The target was the tRNA-specific adenosine deaminase from Bacteroidota.

Target sequence: MVVENDEMWMKRCLELASIAKERGKTAVGAVVIKDNEVIAEGIESSEEYPALVAHAEIIALIKATEVLGTKELSGCQMYTSVEPCFMCAYLLRETKIAEVIFGARAGQIGATNPDLPLLTTDKIARWPVQIKVRGGVLEEACMAMLKRKQA

Starting binder sequence: GEEELRRRFIRIAERILESEEFGSPDFQFNAIALLAAARDVLPPEDFERIAETAARAFRRTGHPFYRRILRLIRRIIEEQ

Predicted starting complex, target first:
């Protein structure tokens, strides 16, 4: 696994998060990668999208499925500056995305929480595909970006 | 195991439903996603328990979104 690219893609997520922050939104940015290229980017945008689809991860997933012409993202990786919540995890599992890499943790609704690791559990029959998950990439920078917005 | 997963689903669902942050769309939609995922795991009696928790939270706070949660749970139980 090429881990050194993790920081490069997470820096792009931080740039996107900064744009969201400038717009007064939650500072989260996400990208979808296929074959070592960015195929979709997402920032929180509740002005053009209903609250349900305003999350950076969901926007990036919508765009990725449009670019690829398919709902199945098995060859793709998502980088996101903040751990996916349960809502985003549900959609990620439905796309069968290969990997999810994140920076900062999401707290009570974070989907890799050992209490309920919805993103990675092998106990739900509708989700037979295992997603490879890594967290903590540029964690301090991702945390700093998020915390200033929430003050 | 599966028994532990059931307990975790119930605990987390009730935590979200009882949260003072339930008025936010993030908590509301995360509750919906969690309940949808639980369809494969929880039997009807566990959904009845979660519905009771939602009903108590609705009586306490008056947040209208609890009615959507209760309707969703009822539909899940009926489909099982």
């Amino acid at each position: 696994m090429v881990v050194e690219n993790d920081e490069m893609w997470m820096k792009r997520c931080l740039e996107l998060a900064s744009i969201a922050k400038e717009r007064g939104k939650t500072a989260v940015g996400a990208v979808v990668i296929k074959d070592n290229e960015v195929i979709a980017e997402g920032i929180e945008s509740s002005e053009e999208y209903p609250a349900l689809v305003a999350h950076a991860e969901i926007i990036a997933l919508i765009k990725a499925t449009e670019v690829l012409g398919t709902k199945e993202l098995s060859g793709c990786q998502m980088y996101t500056s903040v751990e996916p919540c349960f809502m985003c995890a549900y959609l990620l599992r439905e796309t069968k995305i290969a990997e999810v890499i994140f920076g900062a943790r999401a707290g009570q609704i974070g989907a890799t929480n050992p209490d309920l690791p919805l993103l990675t559990t092998d106990k739900i029959a509708r989700w037979p595909v295992q997603i490879k998950v890594r967290g903590g990439v540029l964690e301090e920078a991702c945390m700093a970006m998020l915390k200033r917005k929430q003050a | 195991g599966e028994e532990e997963l059931r307990r975790r689903f119930i605990r987390i669902a009730e935590r979200i439903l009882e949260s003072e942050e339930f008025g936010s769309p993030d908590f509301q939609f995360n509750a919906i996603a969690l309940l949808a995922a639980a369809r494969d795991v929880l039997p009807p009696e566990d959904f009845e328990r979660i519905a009771e928790t939602a009903a108590r939270a609705f009586r306490r706070t008056g947040h209208p979104f609890y009615r959507r949660i209760l309707r969703l749970i009822r539909r899940i139980i009926e489909e099982q």

Every structure and every effect on binding described here was computed by a model, not measured.

The first mutant combined E21→R and L34→Y. The binder's E21, in a loop, had grazed the target's Q108, while L34, in helix 2, had rested against the target's L116. In this binder, the pair was predicted to reduce binding. The model could not place the mutant reliably. Tyrosine may have been too bulky for the leucine's space, although the charge reversal could also have mattered. The starting design remained the reference.

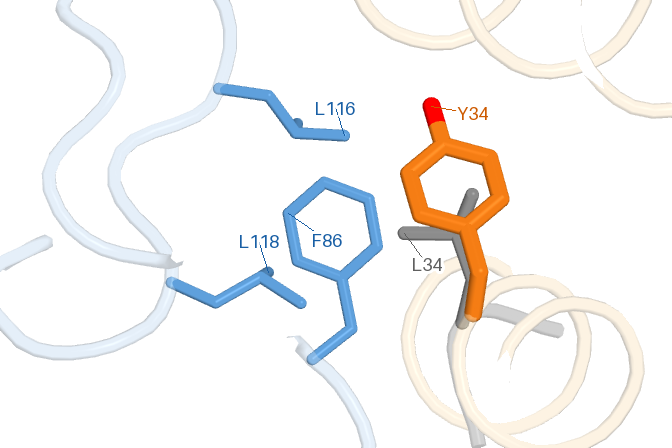
L34→Y near the target's F86, L116 and L118, with the old side chain gray, the new one orange and target residues blue. In every panel, a dashed line is a polar contact in that particular model; the text counts only contacts that most of the models share.

The next mutant carried E2→M, I12→T and F29→Y. In helix 1, E2 had made no steady contact and I12 had touched the target's F86 and L116; in helix 2, F29 had met the target's L52 and M87. The takeaway was that predicted binding improved. M2 brushed the target's K123, T12 kept the isoleucine's partners, and Y29 retained only L52, while the binder's V41 reached the target's I124. Threonine, branched like isoleucine, plausibly filled a similar space, but no swap could be credited alone. This mutant became the reference.

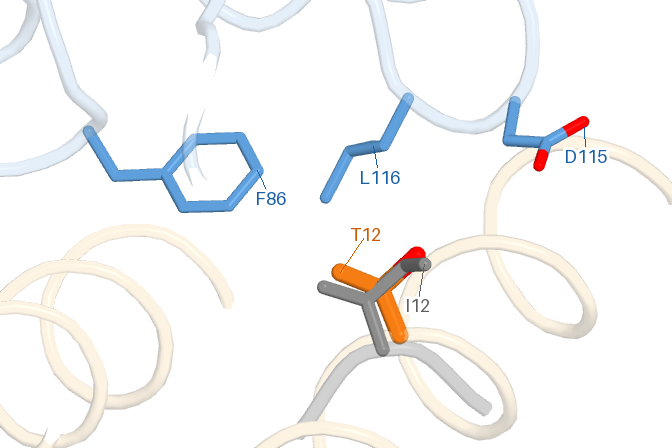
I12→T beside the target's F86, D115 and L116.

F9→N replaced a helix 1 ring that had nestled among the target's L116, L118 and I124. The variant showed a large loss of predicted affinity, and its position on the target was uncertain. A small polar amide probably could not cover this hydrophobic patch as phenylalanine had. F9 was kept.

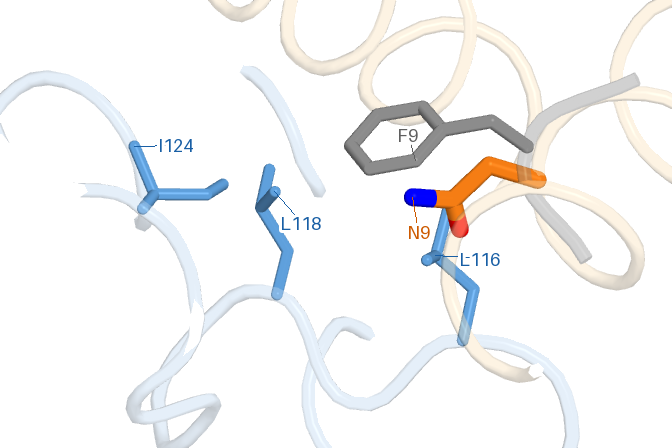
F9→N, overlaid on the earlier design's pose, with the target's L116, L118 and I124.

R15→K and I16→Y altered neighbors in helix 1. R15 had formed a salt bridge with the target's D115, and I16 had leaned on the target's F86. Together, the swaps were predicted to reduce binding sharply, and no dependable arrangement emerged. Lysine preserves the charge but lacks arginine's broad hydrogen-bonding group, and tyrosine needs more room than isoleucine. Either could have been responsible, and neither was kept.

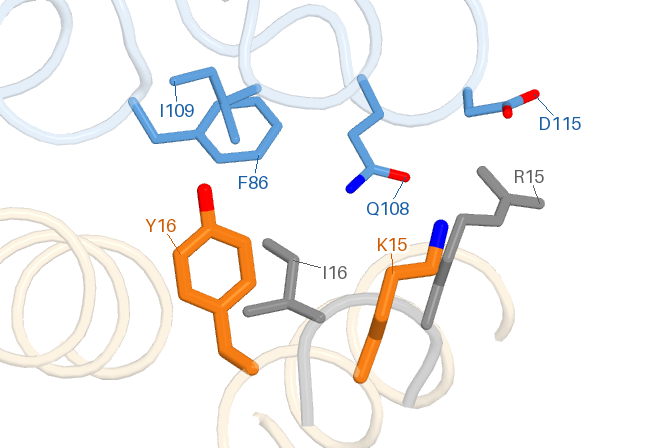
I16→Y and R15→K near the target's F86, Q108, I109 and D115.

F27→Y and N30→S both lay in helix 2. F27 had rested on the target's Q108 and I109. N30 had touched the target's C85, F86 and I109 and hydrogen-bonded to the backbone of F86 and M87. Here, predicted binding improved. Y27 kept the ring contacts and added a hydrogen bond to Q108. S30 still touched F86 and I109 but gave up C85 and the backbone bonds, and the binder's V41 left the target's I124. The new hydroxyl on the ring, or an easier fit for the small serine, may have outweighed these losses. This mutant became the reference.

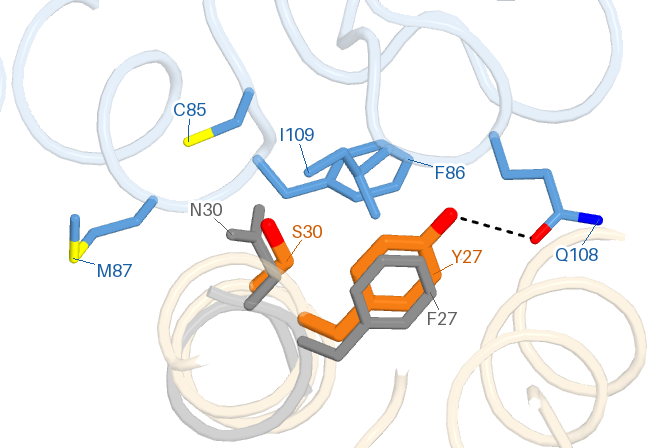
N30→S and F27→Y with the target's C85, F86, M87, Q108 and I109.

Y29→I changed a helix 2 residue that by now touched both L52 and M87 of the target. The result was a loss of predicted affinity. Isoleucine reached the same partners, so the contacts alone did not explain it. Tyrosine's broad ring or its hydroxyl may have suited the site better, and Y29 stayed.

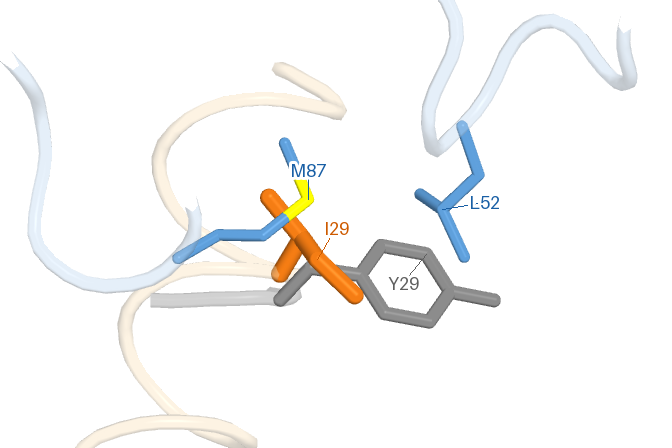
Y29→I beside the target's L52 and M87.

D26→W was paired with A37→D, also in helix 2. D26 had hydrogen-bonded to the target's H55, and A37 had sat against the target's Y90 and W127. In this binder, the pair was predicted to reduce binding greatly, leaving no trustworthy model of the complex. Tryptophan replaced a compact polar group with a large ring, while aspartate brought charge to an aromatic surface. Both were plausible causes, and the reference stood.

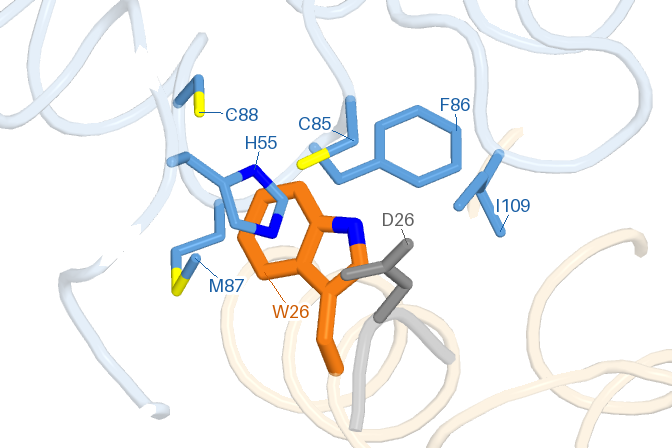
D26→W, overlaid on the earlier design's pose, with the target's H55, C85, F86, M87, C88 and I109.

E45→A shortened a helix 3 residue that had made no lasting contact with the target. The outcome was an improvement in predicted binding. Alanine made no lasting contact either, so the interface offered no explanation. Its preference for helices, or the removal of a negative charge, may have helped indirectly. This mutant became the reference.

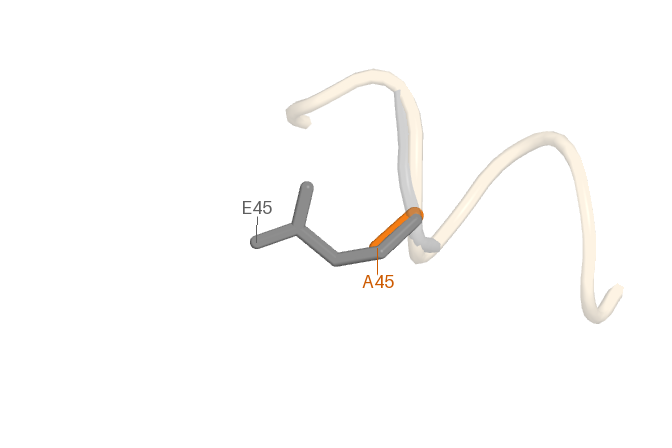
E45→A, with no target residue close enough to be drawn.

Y27→F and Y29→F removed the hydroxyls from the helix 2 tyrosines. Y27 had touched the target's Q108 and I109, hydrogen-bonding to the former, and Y29 had lain against the target's L52 and M87. This variant suffered a large loss of predicted affinity. The rings kept their partners, but the bond to Q108 disappeared. At least one hydroxyl therefore seemed to matter, though the paired swap could not show which. Both tyrosines were retained.

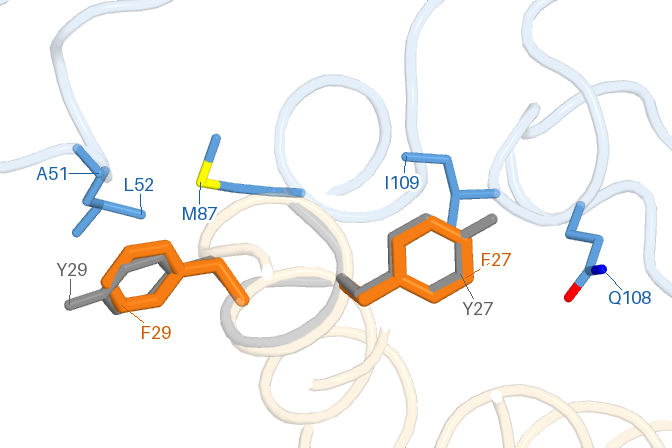
Y29→F and Y27→F with the target's A51, L52, M87, Q108 and I109.

Another mutant joined M2→I, F9→H and R39→K. In helix 1, M2 had grazed the target's K123, and F9 had covered the target's L116, L118 and I124. In helix 2, R39 had hydrogen-bonded to the target's Y90 while lying near its similarly charged R126. These swaps were predicted to reduce binding severely, and the model found no convincing placement. Histidine, like asparagine earlier, may have been too polar for the patch under F9, but the other swaps could have contributed. None was kept.

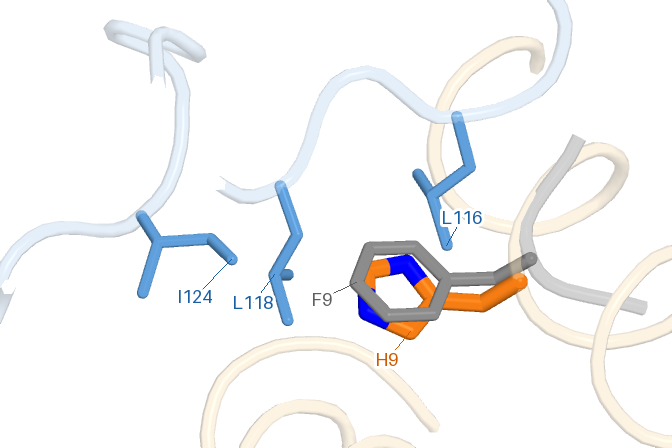
F9→H near the target's L116, L118 and I124.

L5→S came with D40→M. L5, in helix 1, had lain against the target's K123, and D40, in helix 2, had formed a salt bridge with the target's R126. The takeaway was a steep deterioration in predicted binding, with the binder's placement left in doubt. Serine offers little surface to a lysine's hydrocarbon stem, and methionine cannot pair with arginine's charge. Losing D40 may also have left the repulsion between the binder's R39 and the target's R126 unbalanced. The reference was unchanged.

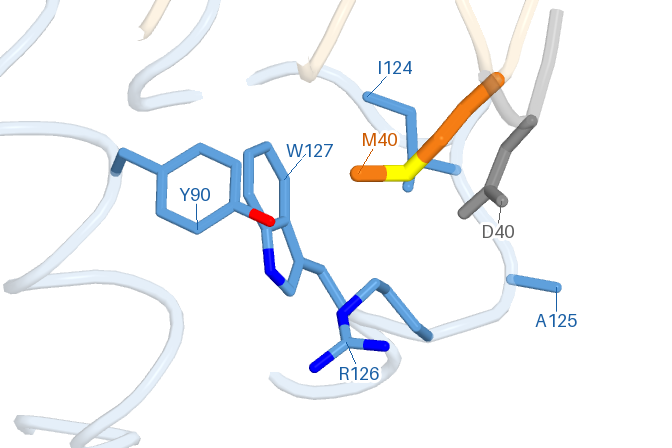
D40→M near the target's Y90, I124, A125, R126 and W127.

R8→D was tested with Y27→F. R8, in helix 1, had hydrogen-bonded to the backbone of the target's P114 and touched its D115; Y27 had met the target's Q108 and I109. The mutant lost predicted affinity. D8 only skimmed D115 and the neighboring L116, without the backbone bond, and F27 kept its ring contacts but no longer hydrogen-bonded to Q108. Aspartate cannot donate a hydrogen bond to a backbone carbonyl and may have been repelled by D115, although the missing hydroxyl could share the blame. Neither swap was adopted.

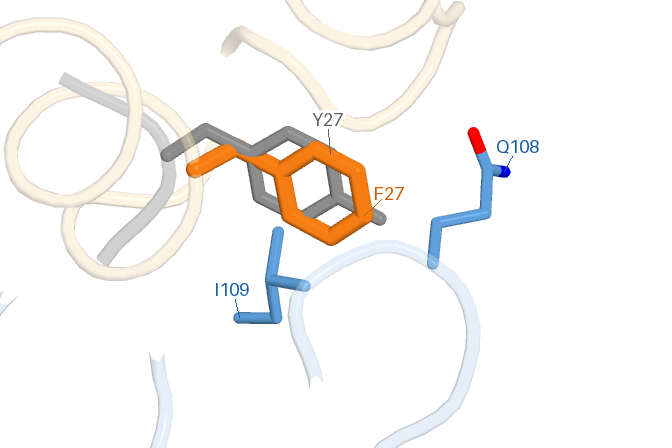
Y27→F beside the target's Q108 and I109.

R8→Q was combined with L34→I. R8 had engaged the target's P114 backbone and D115, while L34, in helix 2, now touched the target's F86. In this binder, the pair was predicted to boost binding. Q8 preserved the arginine's contacts and also reached the target's L116, as did I34, which still met F86. The binder's D26 gained contact with the target's I109. Y27 lost its hydrogen bond to Q108, suggesting that this bond was dispensable. Closer packing around L116 may have produced the gain, though the swaps were not separated. This mutant became the reference.

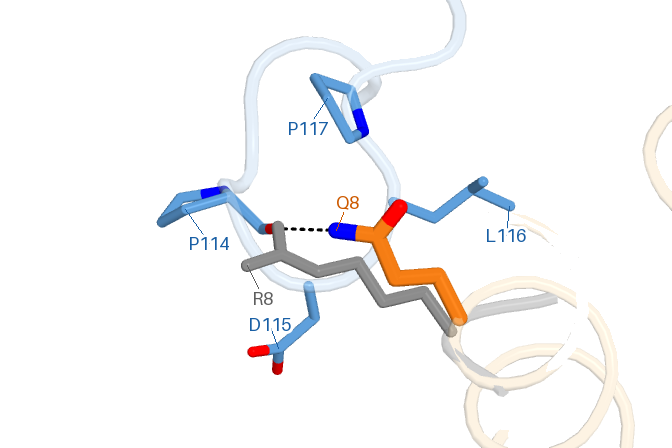
R8→Q with the target's P114, D115, L116 and P117.

L5→P and Y29→L changed helices 1 and 2, respectively. L5 had rested on the target's K123, and Y29 on the target's L52 and M87. Predicted binding deteriorated greatly, and the complex could not be modelled with confidence. Proline may have distorted helix 1, while leucine, like isoleucine before it, lacked the tyrosine's ring and hydroxyl. Both swaps were discarded.

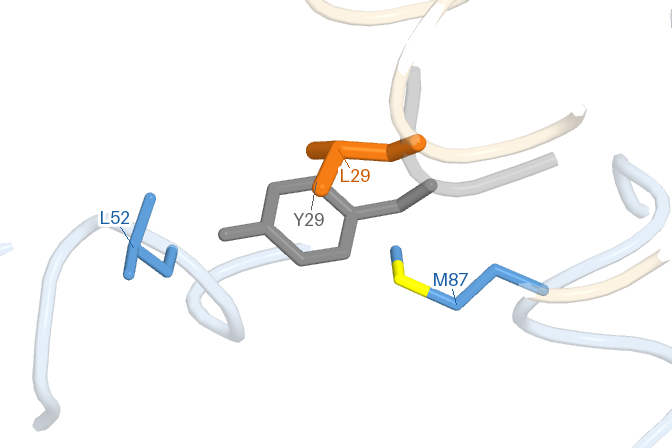
Y29→L, overlaid on the earlier design's pose, with the target's L52 and M87.

D26→A and R39→G trimmed polar side chains in helix 2. D26 had hydrogen-bonded to the target's H55 and touched its I109; R39 had hydrogen-bonded to the target's Y90, close to its R126. The variant showed a large loss of predicted affinity. A26 merely brushed I109, G39 made no steady contact, and the binder's Q8 slipped away from the target's L116. The lost hydrogen bonds, perhaps with glycine loosening the helix, apparently outweighed any relief of repulsion from R126. The reference stood.

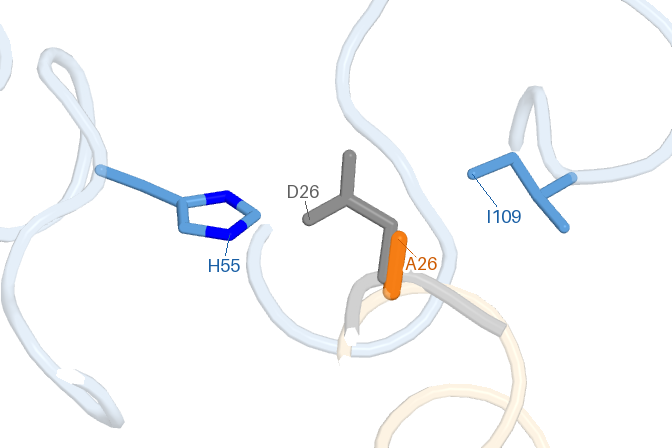
D26→A near the target's H55 and I109.

I10→V shortened a helix 1 residue that had no consistent partner on the target. In this binder, the swap was predicted to leave binding essentially unaltered. Valine likewise made no steady contact, although the binder's A37 picked up the target's L118. A conservative change outside the interface was evidently tolerated, but the reference kept I10.

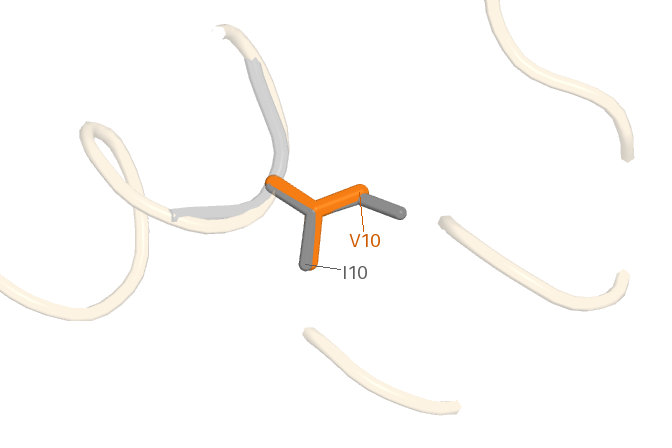
I10→V, with no target residue near enough to be drawn.

G1→A accompanied I16→R. G1, at the binder's amino terminus, had grazed the target's K123, and I16, in helix 1, now only lightly touched the target's Q108 and I109. Predicted binding deteriorated sharply, with no reliable placement of the binder. Such faint contacts explained little. Arginine, like tyrosine earlier, may have been too large at position 16, but neither was tested alone. The swaps were not kept.

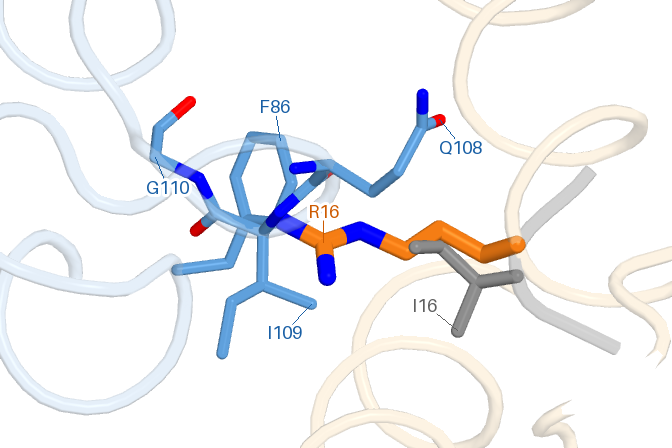
I16→R, overlaid on the earlier design's pose, with the target's F86, Q108, I109 and G110.

The best design overall was thus the reference that emerged from R8→Q and L34→I, which also carried E2→M, I12→T, F27→Y, F29→Y, N30→S and E45→A. Its interface was modelled with confidence, and its predicted binding was far better than that of the starting design.

Final binder sequence: GMEELRRQFIRTAERILESEEFGSPDYQYSAIAILAAARDVLPPADFERIAETAARAFRRTGHPFYRRILRLIRRIIEEQ

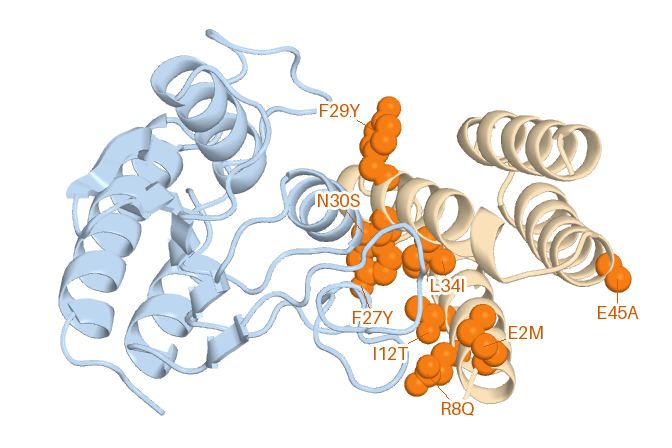
The whole final complex, with the target pale blue, the binder pale orange and side chains that differ from the start as orange spheres.

The predictions favored a binder that covered the target's hydrophobic surface with helices 1 and 2. This called for phenylalanine at binder position 9 against the target's L116, L118 and I124, and compact T12, S30, A33 and I34 around the target's F86. The binder's A36 and A37 fitted against the target's Y90, and L5 against its K123. Tyrosines were preferred at 27, beside the target's Q108 and I109, and at 29, beside its L52 and M87. Alanine was favored over glutamate at 45, outside the interface.

Polar side chains completed the modelled interface: the binder's Q8 bonded to the target's P114 backbone, R15 to Q108 and D115, D26 to H55, R39 to Y90, and D40 to R126. The clearest changes to avoid were a small polar residue at 9 and an aliphatic one at 29. Less certainly, because they were tested only in combination, the predictions also disfavored bulky residues at 16, 26 and 34, negative charge at 8 and 37, serine or proline at 5, and the loss of the tyrosine hydroxyls or those polar partners.